Mutational analysis of a minibinder against RlpA

The target is the probable endolytic peptidoglycan transglycosylase RlpA from Cyanobacteria bacterium HKST-UBA02.

Target sequence: MRASHLVPITALALILTASGASAEGGNTDSKSPGKKFSGLAHFYADRLHGKKTASGQPHDREDLVAAHRTLPFGTRVKVKNKRNGKTCVVRINDRGPFGKGVIDVSRAAARKLGFVSHGNTVVDCAVVTDEEPEITL

Starting binder sequence: MKYYVEFEYYDDDDDEETKLYPVGSLEAARKLARTLYPKGEVYILKIDEDDNIYRTRYDDSDKLDFKLV

The predicted pose of the binder on its target:
Amino acid sequence: MRASHLVPITALALILTASGASAEGGNTDSKSPGKKFSGLAHFYADRLHGKKTASGQPHDREDLVAAHRTLPFGTRVKVKNKRNGKTCVVRINDRGPFGKGVIDVSRAAARKLGFVSHGNTVVDCAVVTDEEPEITL
Amino acid sequence: MKYYVEFEYYDDDDDEETKLYPVGSLEAARKLARTLYPKGEVYILKIDEDDNIYRTRYDDSDKLDFKLV
């Protein structure tokens, strides 16, 4: 049965065109509050280690990285596991998840967040912006 | 048992957003979901004492078919 007629996700094509338009007016972070979102989180299966992500970087399960559907690559996101209060900052370098969830984190991030054994959790997420307080100490 | 309402919507820039609202009971979840339903996609999550997460889509039928996530 041919079930995998995959329609290309237009988000990649849209992102590529938008990236070209972000020269000056692309100072999205200059007026962006720390964007917040919440929902289900999962982590990458080990077999994905070394596979090329949407950013072109290979996925490294030992880096603190994550997938998000629309956040720019390089965006830093503070993730809080709502079930235990643990936090971790990850860098977006991939697209997804497509389907359930708001973020897929690396295995190392899931370990720091304390949900490897369950495979998933609920999270609060906030984008870390350049306007985050720079602690002089 | 812990309950959340998951609300998915598009903001003014057509970016997909998801928010999770903690609620104190299934009844509270249904009440909030009914309010949010005209504005986007709504799901109810429940987390049992063994940390299993169940999720159901909310719709006008008000029938809830929780599935393990």

All structures and mutational effects described here come from computation, and none has been measured in the laboratory.

1. Binding to the target is assessed first for the binder's Val69→Phe mutant, which is predicted to bind less strongly than the parent, meaning the best design so far. Val69, the binder's last residue, rests against target Leu40 and makes a backbone hydrogen bond to target Asn120. The mutant cannot be placed reliably on the target, so its contacts are unknown, but a phenyl ring may be too bulky to preserve this arrangement.

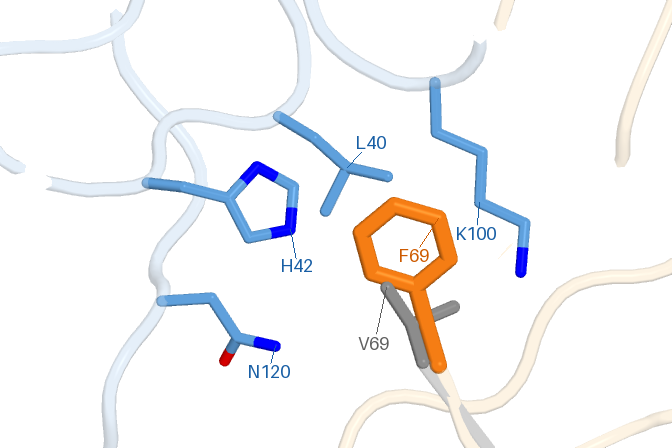
Val69→Phe near target Leu40, His42, Lys100 and Asn120, with the old side chain in gray, the new one in orange and the target's residues in blue. In every panel, a dashed line is a polar contact in that particular model; the discussion ignores those that don't recur across predictions.

2. Once Leu20→Phe/Asp51→Ala is introduced, the modelled interaction with the target weakens. In the parent, Leu20 on strand 2 lies against target Ser38, Gly39, Lys82 and Val122, while Asp51 on strand 4 forms a salt bridge with target Arg83 and a hydrogen bond to target His118. No dependable structure of the mutant complex emerges. Alanine cannot make those polar bonds and phenylalanine may crowd the leucine site, but the two effects cannot be separated.

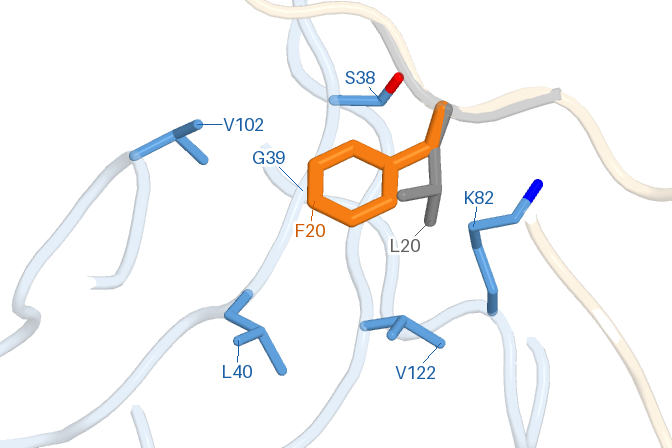
Leu20→Phe beside target Ser38, Gly39, Lys82 and Val122.

3. If Asp51→Thr/Val69→Phe is introduced into the binder, binding is expected to weaken. Threonine has no charge with which to pair with target Arg83, and the phenylalanine that replaces valine beside target Leu40 is already unfavorable alone. The mutant's placement is uncertain, and the result does not show whether threonine carries a penalty of its own.

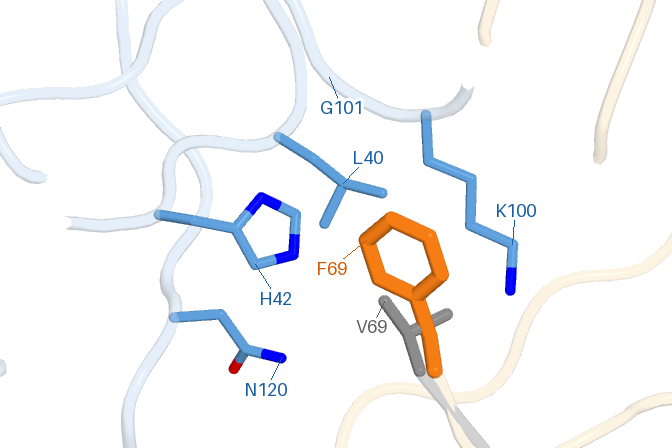
Val69→Phe in the double mutant, with target Leu40, His42, Lys100 and Asn120.

4. With Arg55→Ile installed, the design is predicted to be an inferior binder. Arg55, on strand 4, only grazes target Leu40 and Lys100, and the mutant has no well-defined binding mode. The contacts do not explain the loss. The starting design remains the parent.

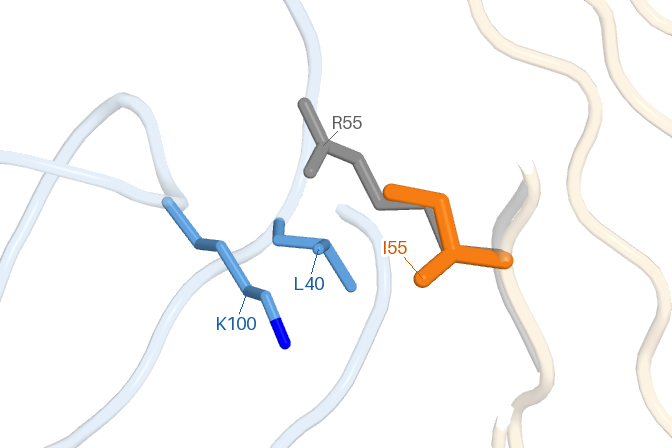
Arg55→Ile near target Leu40 and Lys100.

5. Assessed next is the Thr18→Ser mutant, which is computed to bind more strongly than the parent. Thr18, on strand 2, pairs backbone to backbone with target Ser38 and leans on target Val102. Serine keeps the pairing and adds a hydrogen bond to the Ser38 backbone. The binder shifts, giving up the Val102 contact and the hydrogen bond from its Asp51 to target His118. Removing the methyl group may free the hydroxyl to turn toward the target strand. Ser18 is carried forward.

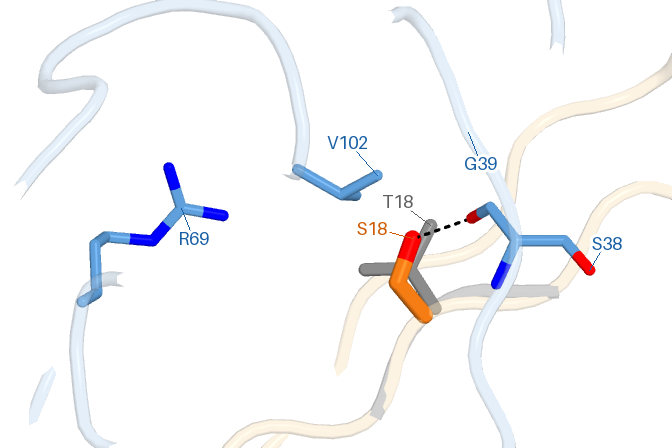
Thr18→Ser with target Ser38, Gly39, Arg69 and Val102.

6. Once Lys19→Trp is introduced, the predicted interaction weakens sharply. Lys19 makes only glancing contact with target Ser38, and the tryptophan mutant cannot be positioned with confidence. No identifiable lost bond accounts for so large an effect. Position 19 does lie between binder Ser18 and Leu20, however, so a change here might disturb the strand that pairs with the target.

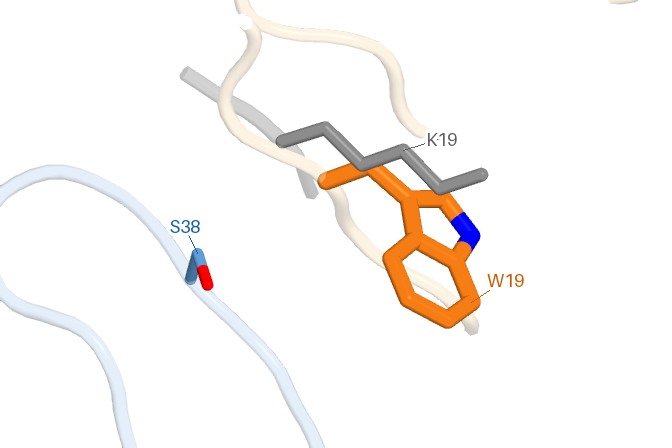
Lys19→Trp beside target Ser38.

7. If Asp51→Asn is introduced, binding is expected to become much weaker. The parent's Asp51 sits against target Arg83 and His118 and forms a salt bridge with the arginine. Asparagine is nearly the same size but neutral. Although the mutant's own contacts are unresolved, this single mutation suggests that the negative charge matters, in keeping with the double mutants that carry alanine or threonine here.

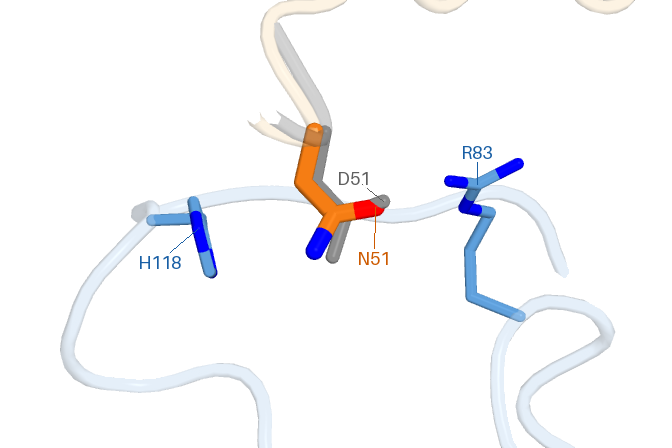
Asp51→Asn with target Arg83 and His118.

8. With Leu20→Glu/Asp50→Leu installed, the design is modelled as a far inferior binder. Glutamate brings a charge to the spot where leucine covers target Gly39 and Val122, and burying a carboxylate is usually costly. Binder Asp50, in a loop, makes a backbone hydrogen bond to target His118, which a new side chain need not break. Position 20 is thus the likelier cause, but the mutations are made together and yield no trustworthy complex.

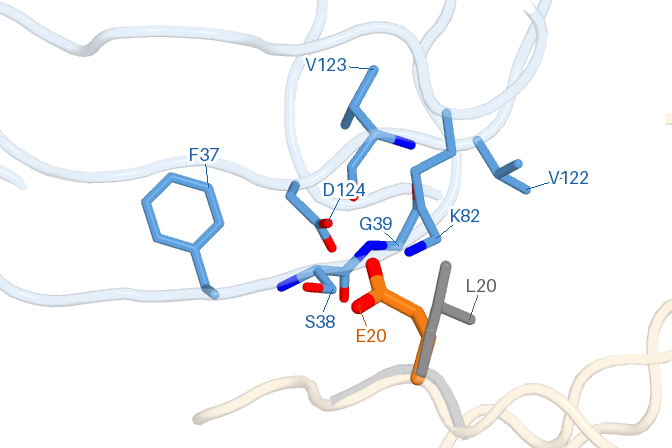
Leu20→Glu among target Ser38, Gly39, Lys82, Val122 and Asp124.

9. When the Tyr10→Phe mutant is assessed, it is predicted to bind about as strongly as the parent. The binder shifts, but neither ring makes lasting contact with the target from this position on strand 1. The hydroxyl appears dispensable in this parent, and since its removal brings no gain, Tyr10 stays.

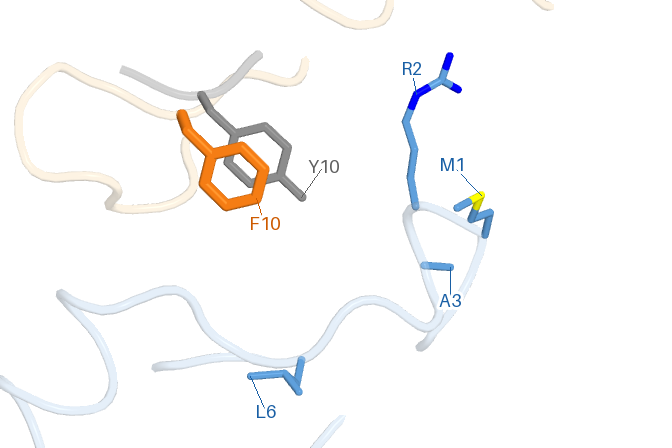
Tyr10→Phe with target Met1, Arg2, Ala3 and Leu6.

10. Once Glu17→Ser is introduced, the computed strength of the interaction persists essentially unaltered. Glu17, on strand 2, forms a salt bridge with target Lys35, whereas serine merely brushes target Lys36 and Phe37 in a shifted complex. This ion pair seems to be worth less than the one at binder Asp51, perhaps because water competes well for its charges. The parent keeps Glu17.

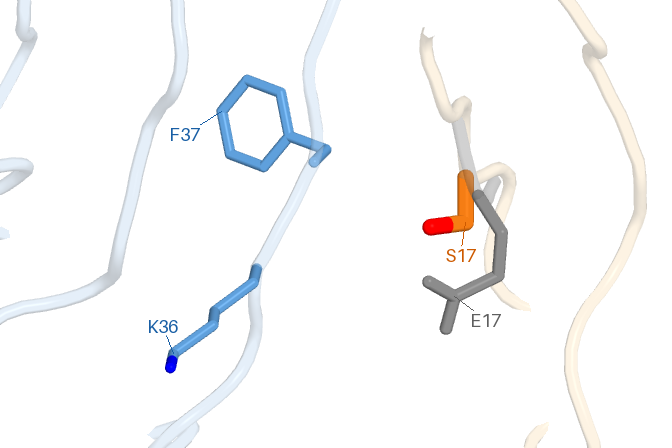
Glu17→Ser beside target Lys36 and Phe37.

11. If Tyr10→Asp/Val69→Thr is introduced, binding is predicted to weaken. Threonine, similar in shape to valine, retains the contacts with target Leu40 and Asn120 and adds a hydrogen bond to target Lys100. Position 10 still has no stable partner on the target, but the binder moves and its Glu16 loses a salt bridge with target Arg69. Either mutation could be responsible, and an added hydrogen bond evidently does not guarantee a better design.

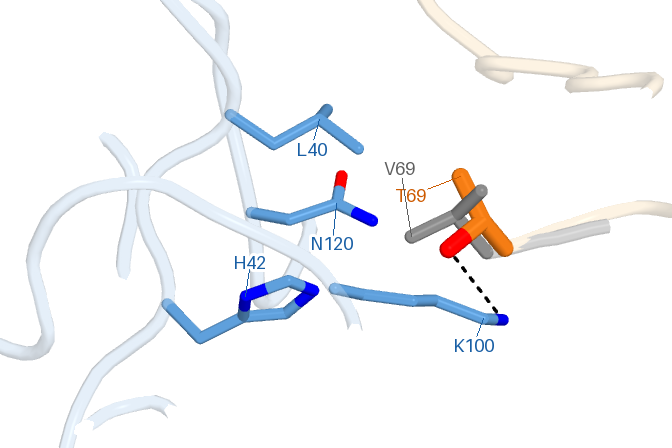
Val69→Thr with target Leu40, His42, Lys100 and Asn120.

12. With Ile47→Tyr installed, the design is expected to prove an inferior binder. Ile47, on strand 3, fits against target Arg83 and Val122, the same valine that binder Tyr4 and Leu20 touch. The mutant's orientation is uncertain, but the longer, more polar tyrosine plausibly fits this shared patch less well than a compact aliphatic side chain does.

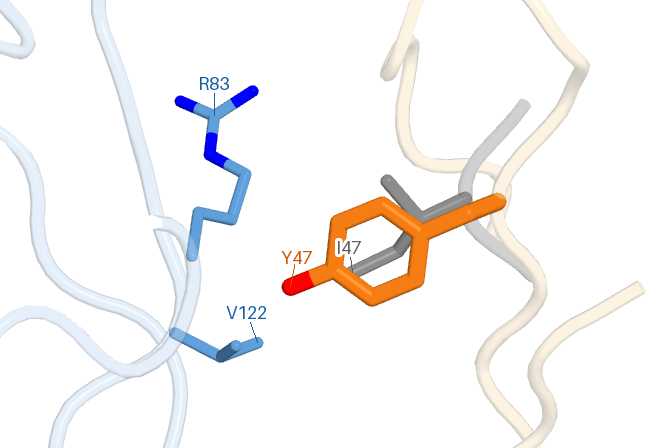
Ile47→Tyr near target Arg83 and Val122.

13. Binding is next assessed for the Tyr4→Lys/Glu41→Arg mutant, which is computed to bind far less strongly than the parent. Tyr4, on strand 1, lies against target Lys82 and Val122, while Glu41, on strand 3, has no persistent target contact. No convincing complex is obtained. Replacing a ring with a positive charge beside Lys82 could cost packing and add repulsion, although both mutations make the binder more positive and neither is tested alone.

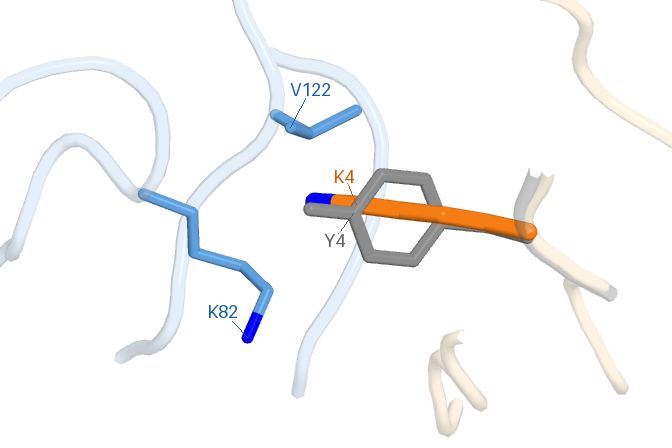
Tyr4→Lys beside target Lys82 and Val122.

14. Once Glu16→Leu/Asp50→Asn is introduced, the modelled interaction strengthens greatly. Glu16, on strand 2, offers a salt bridge to target Arg69. Leucine instead nestles against the target loop of His68, Arg69 and Thr70 and makes backbone hydrogen bonds to target Lys35 and Thr70. As the binder resettles, its Glu8 takes over the pairing with Arg69, and its Arg55 bonds to the backbone of target Gly99. Asn50 only skims target His118, losing the backbone bond that Asp50 makes. The contacts point to leucine as the main contributor, though the pair does not prove it. Both mutations are carried forward.

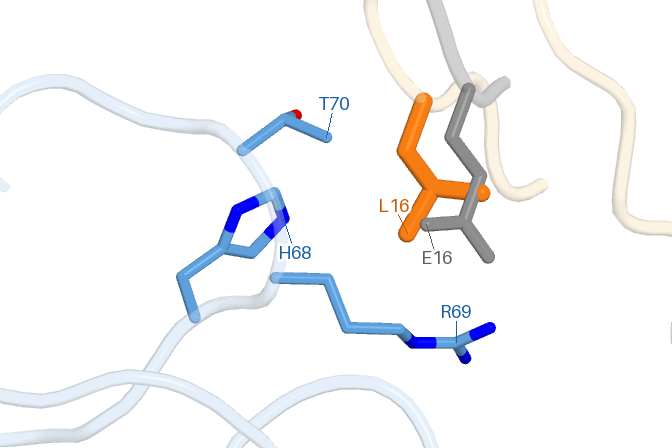
Glu16→Leu with target His68, Arg69 and Thr70.

15. If Lys19→Arg is introduced into this new parent, binding is expected to weaken markedly. Where lysine hardly meets target Ser38, arginine hydrogen-bonds to the backbone of target Lys36, and binder Leu20 gains a backbone bond to Ser38. However, binder Leu16 loses its backbone bond to target Lys35 and its packing against target Thr70, and Leu20 parts from target Lys82. These losses apparently outweigh the gains, even though the charge is conserved.

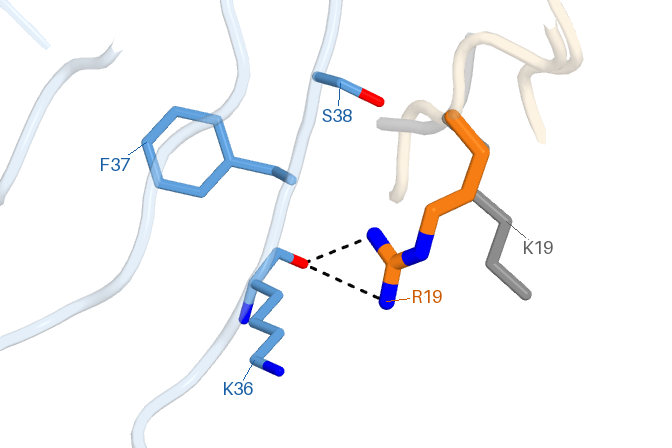
Lys19→Arg alongside target Lys36, Phe37 and Ser38.

16. With Lys19→Trp installed, now in the parent carrying Leu16 and Asn50, the design is predicted to be a far inferior binder. Lysine's faint contact with target Ser38 again offers no explanation, and the mutant finds no reliable placement. Both replacements tried here are larger than lysine, which suggests that added bulk unsettles strand 2.

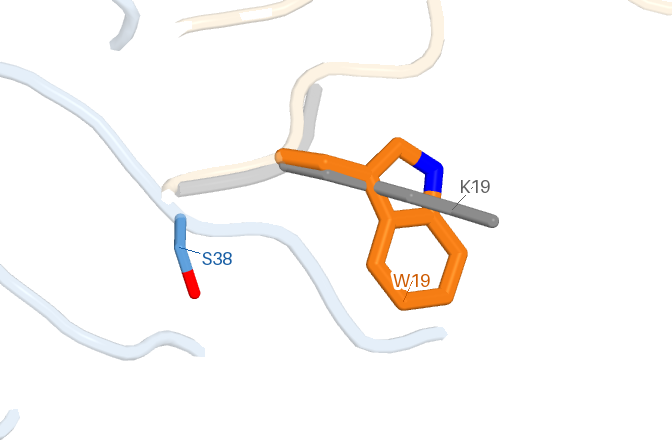
Lys19→Trp near target Ser38.

17. The Asp15→Glu mutant, assessed in turn, is predicted to bind far less strongly than the parent. Asp15, on strand 2, lightly touches target Lys35 and Thr70, and glutamate retains only the touch on Lys35. The clearer change is next door, where binder Leu16 loses its packing against target His68 and its backbone bond to target Thr70. One extra methylene group seems enough to loosen the neighbor's hold on the loop.

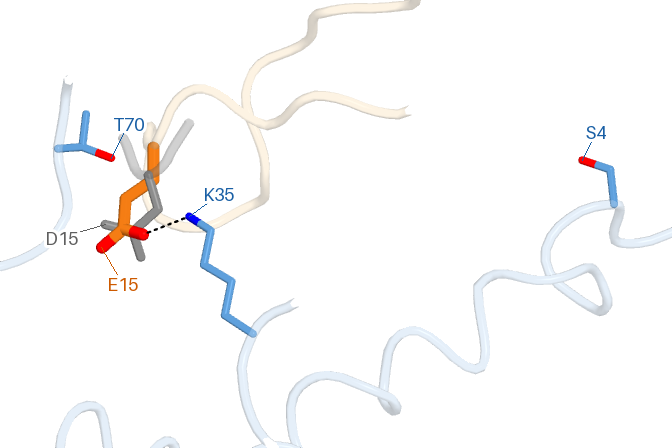
Asp15→Glu with target Ser4, Lys35 and Thr70.

18. Once Thr56→Ile is introduced, the computed interaction stays about the same. Neither side chain engages the target consistently from this position on strand 4, and both are β-branched residues suited to a strand, which probably explains the tolerance. The parent retains Thr56.

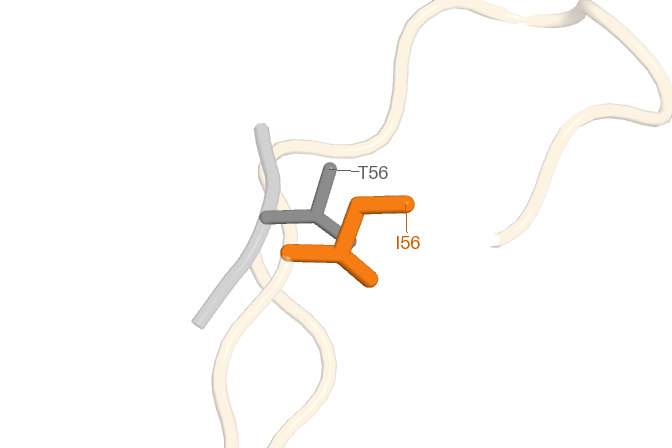
Thr56→Ile, with no target residue close enough to be drawn.

19. If Leu16→Asp is introduced, binding is predicted to weaken severely. Leucine supplies nonpolar surface to target His68, Arg69 and Thr70, and the aspartate mutant cannot be modelled in any assured orientation. A short, strongly hydrated carboxylate presumably cannot replace that packing, even with an arginine nearby. This single mutation supports the importance of Leu16, which is kept.

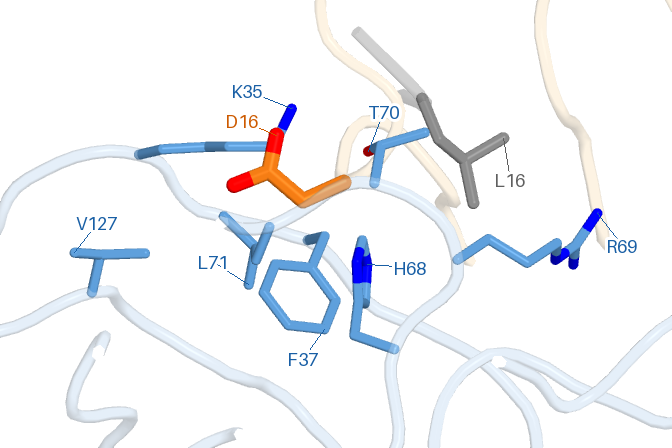
Leu16→Asp among target Lys35, His68, Arg69 and Thr70.

The best design overall carries Glu16→Leu/Thr18→Ser/Asp50→Asn. It is predicted to bind far better than the starting design, and its interface is modelled with confidence.

Final binder sequence: MKYYVEFEYYDDDDDLESKLYPVGSLEAARKLARTLYPKGEVYILKIDENDNIYRTRYDDSDKLDFKLV

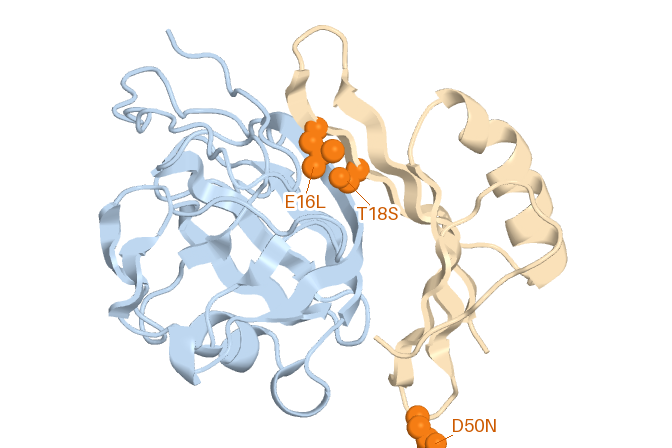
The whole final complex, with the target in pale blue, the binder in pale orange and the side chains that differ from the start as orange spheres.

Against this target, the predictions favor a binder whose strand 2 pairs with the backbone of target Ser38, with serine preferred to threonine at position 18. Leucines flank the pairing: Leu16 meets the target loop from His68 to Thr70, while Leu20 joins binder Tyr4 and Ile47 around target Val122. Binder Val69 and the unvaried Ile53 provide aliphatic packing against target Leu40. The best-supported charge is binder Asp51, opposite target Arg83. Binder Glu8 pairs with target Arg69 but is untested, and arginine is preferred to isoleucine at position 55.

The predictions disfavor aromatic replacements at binder positions 47 and 69, loss of the charge at 51, an acid in place of Leu16, and larger side chains at 15 and 19, despite their slight contact with the target. Double mutants also caution, less conclusively, against a charge at 4 or 20. Above all, they favor preserving the fit of strand 2 and its leucines over adding a hydrogen bond that disturbs it.